# Editing a minibinder against a Streptomyces STAS domain

The target was a STAS domain-containing protein from an unclassified Streptomyces, possibly just one domain of it. Its site was a largely hydrophobic surface of helices and loops, bordered by charged side chains. The starting binder had 80 residues and three helices.

Target: MTPAVLVLTGPVTRDEVPGLCEEVRALLAATGAGVVVCDVAGLGPPGLDAVELLARLQLTARRSGGGIRLRDPTPALLALLNLVGLTLELEGQPEEREPALCVEEAVEPGDPAV

Starting binder: NDDEARKLLDLYENSPLTVKEYKKIVKELKRLMKESIAKVDPELMEYLANLMDENAERVIKILKRREARRAKKKKKKKHN

A model of the two together, with the target as the first chain:
Amino acid sequence: MTPAVLVLTGPVTRDEVPGLCEEVRALLAATGAGVVVCDVAGLGPPGLDAVELLARLQLTARRSGGGIRLRDPTPALLALLNLVGLTLELEGQPEEREPALCVEEAVEPGDPAV
Amino acid sequence: NDDEARKLLDLYENSPLTVKEYKKIVKELKRLMKESIAKVDPELMEYLANLMDENAERVIKILKRREARRAKKKKKKKHN
């Protein structure tokens, strides 16, 4: 059960987005893998258009019972997605994620006598 | 547009942000997204705005803790 790959190349216009959403739905239905891998290496410099695109694809995938994962995002794209709060999984990431911020909370002492 | 979003991203990445600075960046980014998206797809804009609000709440808590830790460390270094 290998996830299908959707390759995103160049600037994607809003007119193209509905077709890409339909493709995500079809790939999720056809493969049953629960995710579609979106290859974003060719997407170009990140901007709000990329955020809009990826948010629409993720929302479509979630409505189909799945999600998307990113292949080859630039650091700038990841930073912009992080700033927006659209946290997408990366291809090849183990489920064992270690966000440094969560570990810091576990170290927070009960400094008061509690 | 893309240039303004990129400038906000640079500010976010290039400085240890105060809570006030981070809130300003998020507010301005949300404004840019509304100008681009809300008329075309208000449901998507609502989804993204909710994501941004939830994410900002988490980040602000972390920033407040980091600011407090840095203030303590600065006082120790000055007294060493």
């Amino acid at each position: 059960m290998t996830p299908a790959v959707l390759v995103l190349t160049g600037p994607v216009t809003r007119d193209e987005v509905p077709g890409l959403c339909e493709e995500v739905r079809a790939l999720l239905a056809a493969t049953g893998a629960g995710v579609v891998v979106c290859d974003v290496a060719g997407l170009g410099p990140p901007g709000l258009d990329a955020v809009e695109l990826l948010a629409r694809l993720q929302l479509t995938a979630r409505r189909s019972g799945g999600g998307i994962r990113l292949r080859d995002p630039t650091p700038a794209l990841l930073a912009l997605l992080n700033l927006v709060g659209l946290t997408l999984e990366l291809e090849g990431q183990p489920e064992e994620r270690e966000p440094a911020l969560c570990v810091e909370e576990a170290v927070e002492p009960g400094d008061p006598a509690v | 547009n893309d240039d303004e979003a990129r400038k906000l991203l640079d500010l976010y990445e290039n400085s240890p942000l105060t809570v006030k600075e981070y809130k300003k960046i998020v507010k301005e980014l949300k404004r840019l997204m509304k100008e681009s998206i809300a008329k075309v797809d208000p449901e998507l804009m609502e989804y993204l705005a909710n994501l941004m609000d939830e994410n900002a709440e988490r980040v602000i808590k972390i920033l407040k803790r980091r600011e407090a830790r840095r203030a303590k460390k600065k006082k120790k270094k000055k007294h060493n």

All structures were modelled, and every effect on binding was predicted from them rather than measured. Each step edited the parent, the best design so far.

## 1. Y47F and L48R

With Y47F and L48R in helix 3, predicted affinity fell sharply. Binder Tyr47 had packed against target Leu59 and hydrogen-bonded to Arg62, while binder Leu48 lay against target Ala55. Removing a hydroxyl and putting charge on a nonpolar surface could both be costly, but the new complex was too uncertain to interpret.

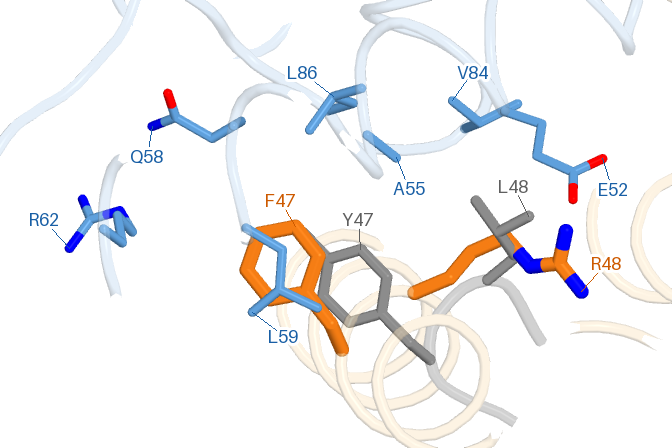
Y47F and L48R near target Ala55, Leu59 and Arg62, with old side chains gray, new ones orange and target residues blue. Here and below, any dashes link polar atoms that lie close in one sampled model; the text goes by what most predictions agree on, which may be fewer bonds.

## 2. D2N and E13M

D2N and E13M, in helix 1, raised predicted affinity and were carried forward. Binder Asp2 had sat near the like-charged target Asp49, whereas neutral Asn2 hydrogen-bonded to the backbone of target Leu48. Met13 extended the old glutamate's contact with target Ala79 to Ala76. Relieved repulsion and better hydrophobic cover may both have helped.

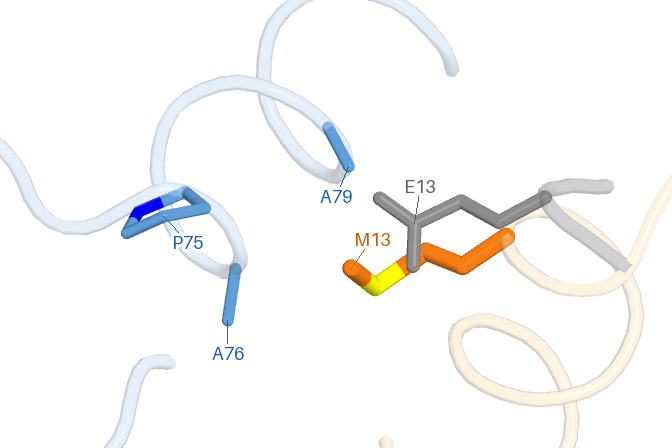
E13M beside target Ala76 and Ala79.

## 3. M33T and D41E

Combining M33T in helix 2 with D41E in the following loop lowered predicted affinity. Binder Met33 had reached target Leu48 and Val84, but the shorter threonine only grazed Leu48. Glu41 preserved the salt bridge to target Arg56, leaving lost packing as the likelier cause.

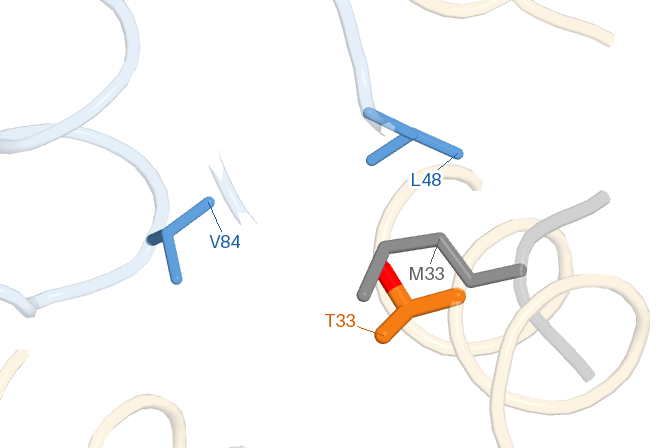
M33T near target Leu48 and Val84.

## 4. L51F and R66A

Predicted affinity dropped with L51F and R66A in helix 3. Binder Leu51 had nestled against target Gly85 and Leu86, while phenylalanine only brushed Val84 and Gly85, suggesting the ring fitted this loop poorly. Ala66 gave up only a marginal contact with target Glu105.

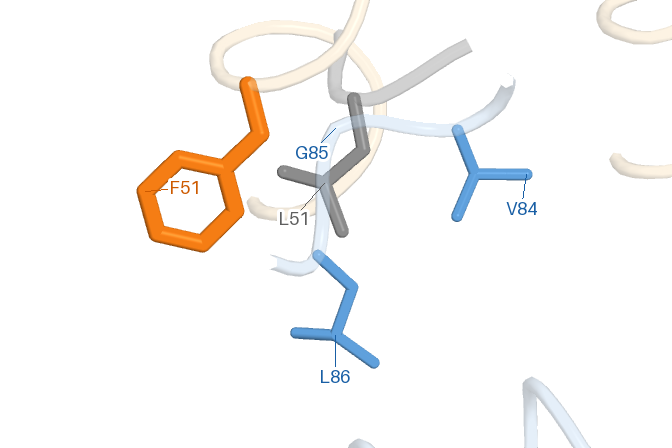
L51F beside target Val84, Gly85 and Leu86.

## 5. L9F and L48F

L9F in helix 1 and L48F in helix 3 gave much lower predicted affinity. Phe9 kept leucine's contacts with target Ala76 and Ala79 but lost Leu80. Phe48 added target Glu52 and Val84 to Val51 and Ala55, yet binder Met52 lost its backbone hydrogen bond to Val84. The bulky rings may have disturbed the fit.

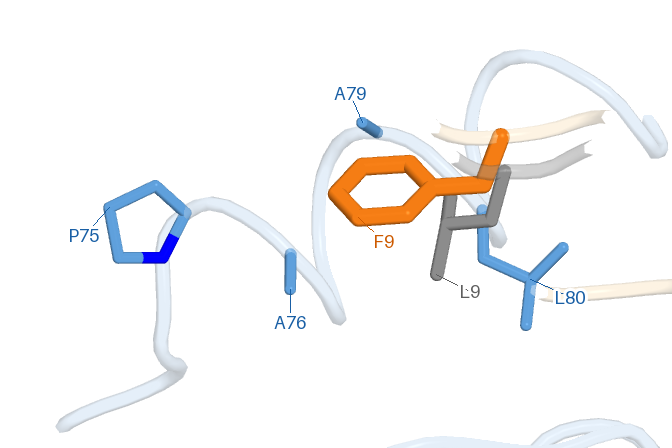
L9F near target Ala76, Ala79 and Leu80, with the old binder laid onto the new pose.

## 6. S36E and A38G

Predicted affinity rose with S36E and A38G in helix 2, and this design became the parent. Glu36 kept serine's backbone hydrogen bond to target Arg14, lost the side-chain one, and gained packing against target Leu48, plausibly through its greater reach. Position 38 had no lasting contact before or after. Farther away, binder Arg69 gained a hydrogen bond to the backbone of target Ala106.

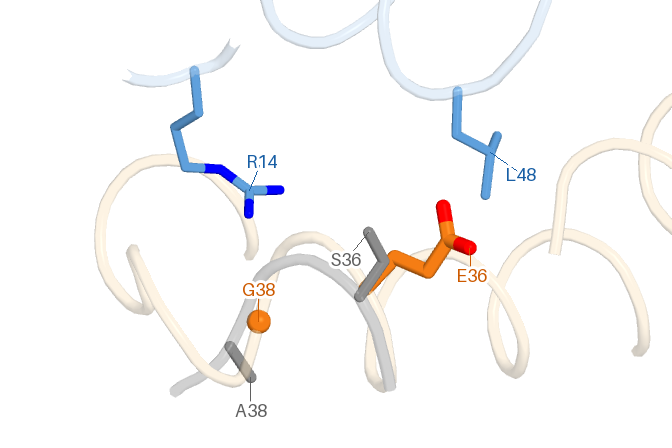
S36E and A38G with target Arg14 and Leu48.

## 7. R6Y and L48F

R6Y in helix 1, paired with L48F, reduced predicted affinity. Binder Arg6 had packed against target Pro45 and hydrogen-bonded to the Pro46 backbone; tyrosine merely rested on Pro46. Phe48 again touched more of the target, and binder Met52 again lost its backbone bond, consistent with crowding near target Val84.

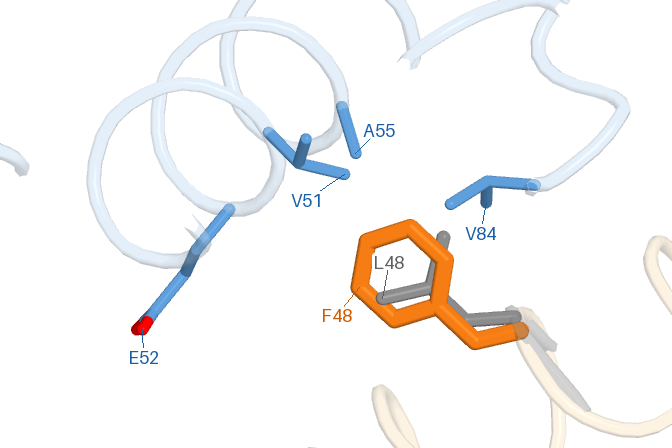
L48F among target Val51, Glu52, Ala55 and Val84.

## 8. Y12L and M13I

After Y12L and M13I in helix 1, predicted affinity was far lower. Binder Tyr12 had covered target Ala79 and Leu83, but leucine scarcely reached Leu83. Ile13 lost methionine's hold on target Ala76 and Ala79, and the binder shifted. Hydrophobicity without the matching shape seemed insufficient.

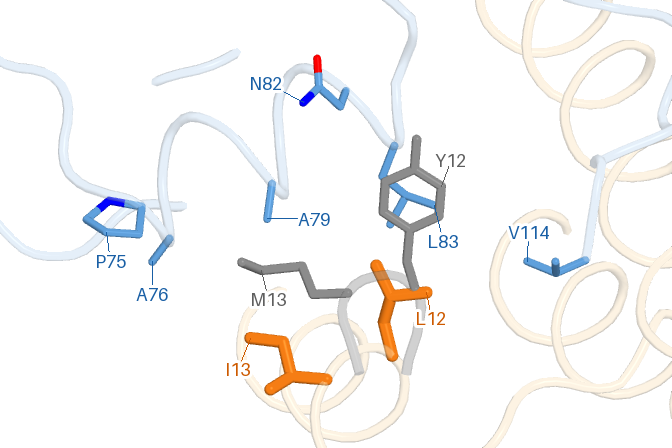
Y12L and M13I facing target Ala76, Ala79 and Leu83.

## 9. D41K and R66L

The loop edit D41K, with R66L in helix 3, lowered predicted affinity. Lys41 replaced the salt bridge to target Arg56 with neighbouring positive charges, a likely penalty, and the pose moved. Leu66 made only glancing contact with target Val103, where arginine had held nothing steadily.

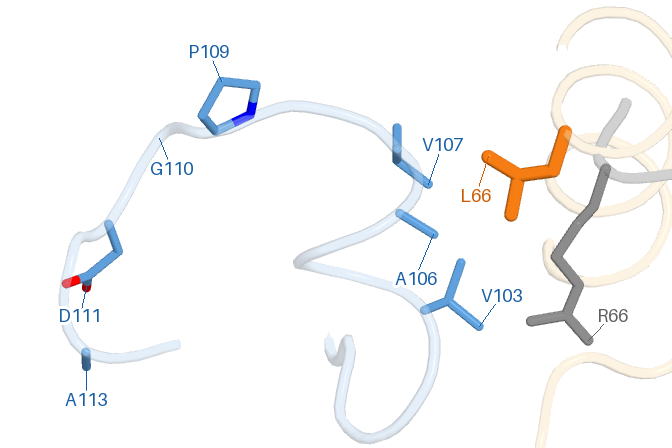
R66L near target Val103.

## 10. L9I and N55D

L9I in helix 1 and N55D in helix 3 left predicted affinity below the parent's. Ile9 retained target Ala76 and Leu80 but lost Ala79. Asp55 stayed against target Gly85 but lost asparagine's hydrogen bond to the Asn82 backbone, probably because a carboxylate cannot donate one.

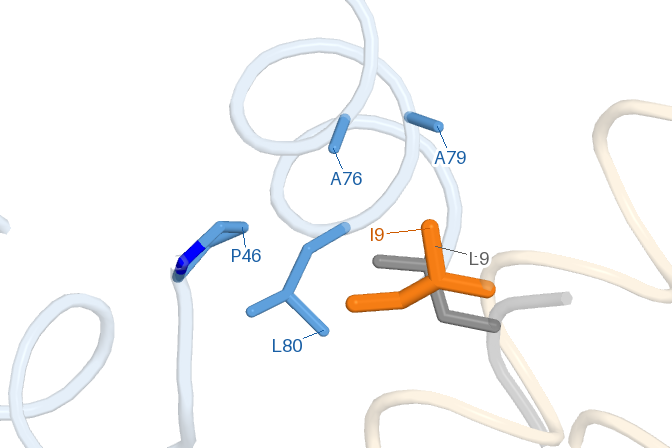
L9I beside target Ala76, Ala79 and Leu80.

## 11. E36S and N55D

Predicted affinity also declined when N55D accompanied E36S in helix 2. The restored serine hardly touched target Leu48 and lacked the backbone bond to Arg14. Asp55 again missed target Asn82, and the binder moved. With both ends of the interface altered, neither edit could be singled out.

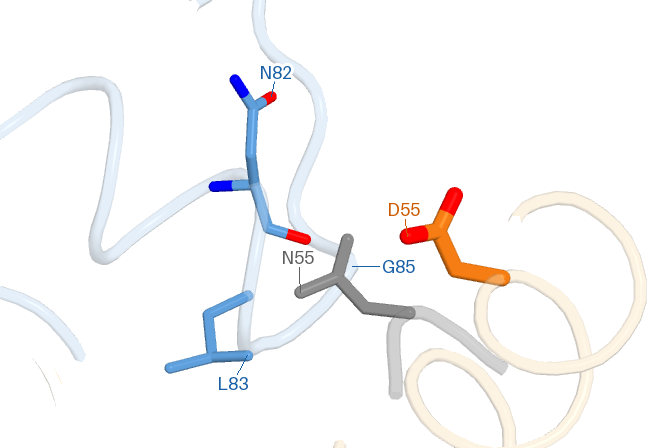
N55D near target Asn82 and Gly85.

## 12. Y22L and R70Y

Y22L in helix 2 and R70Y in helix 3 brought predicted affinity down. Position 22 only skimmed target Leu83 in either form, and position 70 had no stable contact. The pose shifted and binder Ile25 left Leu83, but the edited residues' contacts did not explain the result.

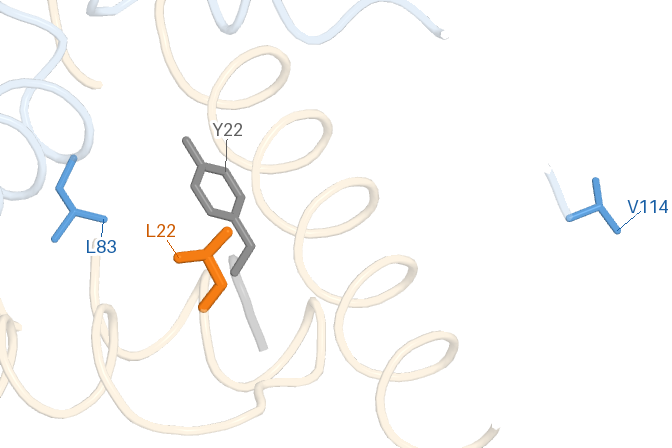
Y22L near target Leu83.

## 13. Y12R and M13H

With Y12R and M13H in helix 1, predicted affinity was lower. Arg12 hydrogen-bonded to the backbones of target Ala79 and Val114 and packed against Val114, but abandoned Leu83. His13 made no lasting contact. The new polar bonds apparently could not replace the hydrophobic cover.

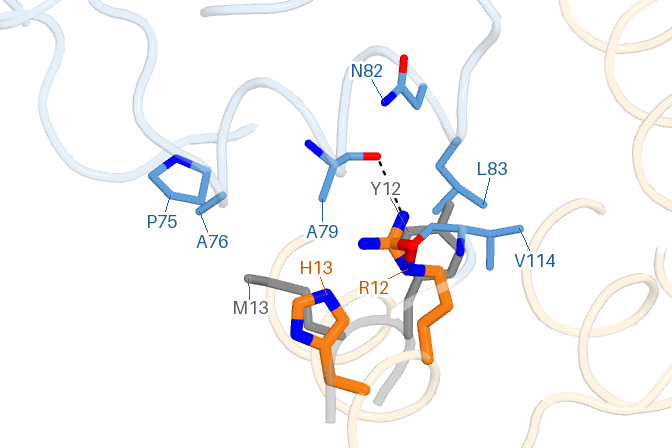
Y12R and M13H near target Ala79, Leu83 and Val114.

## 14. R6W and P16L

A large fall in predicted affinity followed R6W in helix 1 and P16L in the next loop. Trp6 lay against target Pro46 and Ala76 but, like tyrosine, lost Pro45 and the backbone hydrogen bond. The binder shifted, and its Ala5 left target Leu48. Neither residue at position 16 held the target, though replacing proline might have altered the loop.

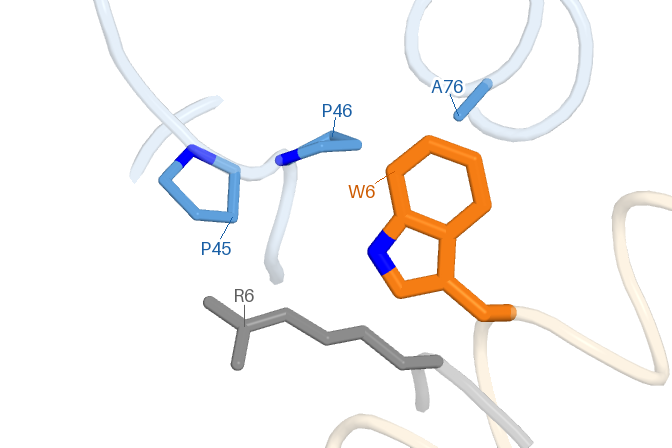
R6W beside target Pro45, Pro46 and Ala76.

## 15. Y12V and M33A

Y12V in helix 1 and M33A in helix 2 decreased predicted affinity. Val12 kept target Leu83 but lost Ala79, while Ala33 kept target Leu48 but lost Val84. Both smaller side chains appeared too short to span their patches.

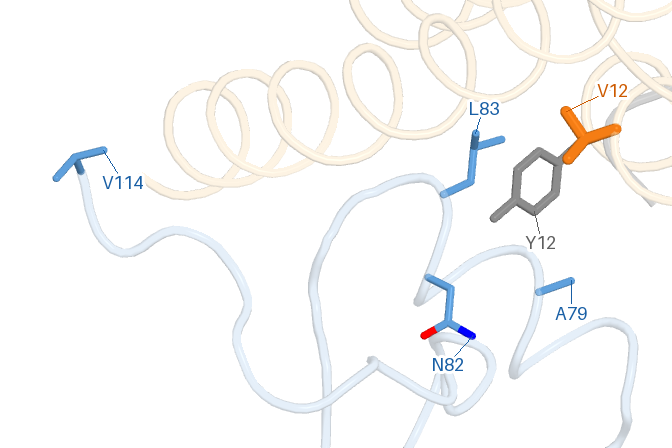
Y12V near target Ala79 and Leu83.

## 16. M13L and K39G

Predicted affinity slipped below the parent's with M13L in helix 1 and K39G in helix 2. Leu13 touched target Ala79 but not Ala76, binder Tyr12 lost Ala79, and the pose shifted. Position 39 had no steady contact either way, although glycine might have loosened its helix.

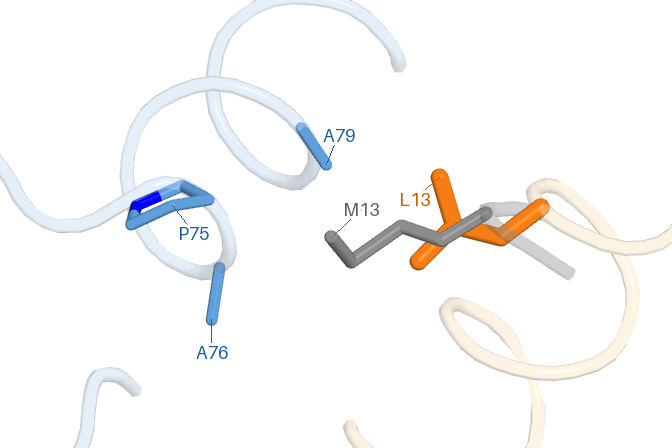
M13L beside target Ala76 and Ala79.

## What this target wants

The best design came from step 6. It carried D2N, E13M, S36E and A38G, with a confidently modelled interface and predicted affinity far above that of the start.

Final binder: NNDEARKLLDLYMNSPLTVKEYKKIVKELKRLMKEEIGKVDPELMEYLANLMDENAERVIKILKRREARRAKKKKKKKHN

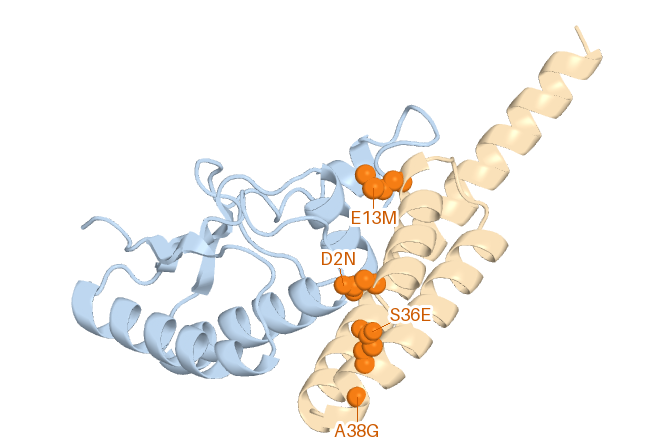
The final complex, with the target pale blue, the binder pale orange and side chains that differ from the start as orange spheres.

The predictions favored well-fitted hydrophobic cover, although paired edits left individual contributions uncertain. Binder Leu9, aromatic Tyr12 and long, flexible Met13 covered target Ala76, Ala79, Leu80 and Leu83. Binder Met33 bridged target Leu48 and Val84, and Tyr47 lay against target Leu59. Leucines at binder positions 48 and 51 suited target Val51 and the Gly85–Leu86 loop.

Around that core, the predictions favored neutral Asn2 near target Asp49, Glu36 by target Arg14 and Leu48, and an acid at binder position 41 opposite target Arg56. Binder Arg6 and Asn55 supplied hydrogen-bond donors for the target backbone. Binder Arg69's bond to target Ala106 looked fragile, vanishing in every later variant.

The models argued against aromatic rings at binder positions 6, 9, 48 and 51, smaller residues at 12 and 33, positive charge at 41 or 48, and an acid at 55. Additional contacts did not by themselves bring higher predicted affinity.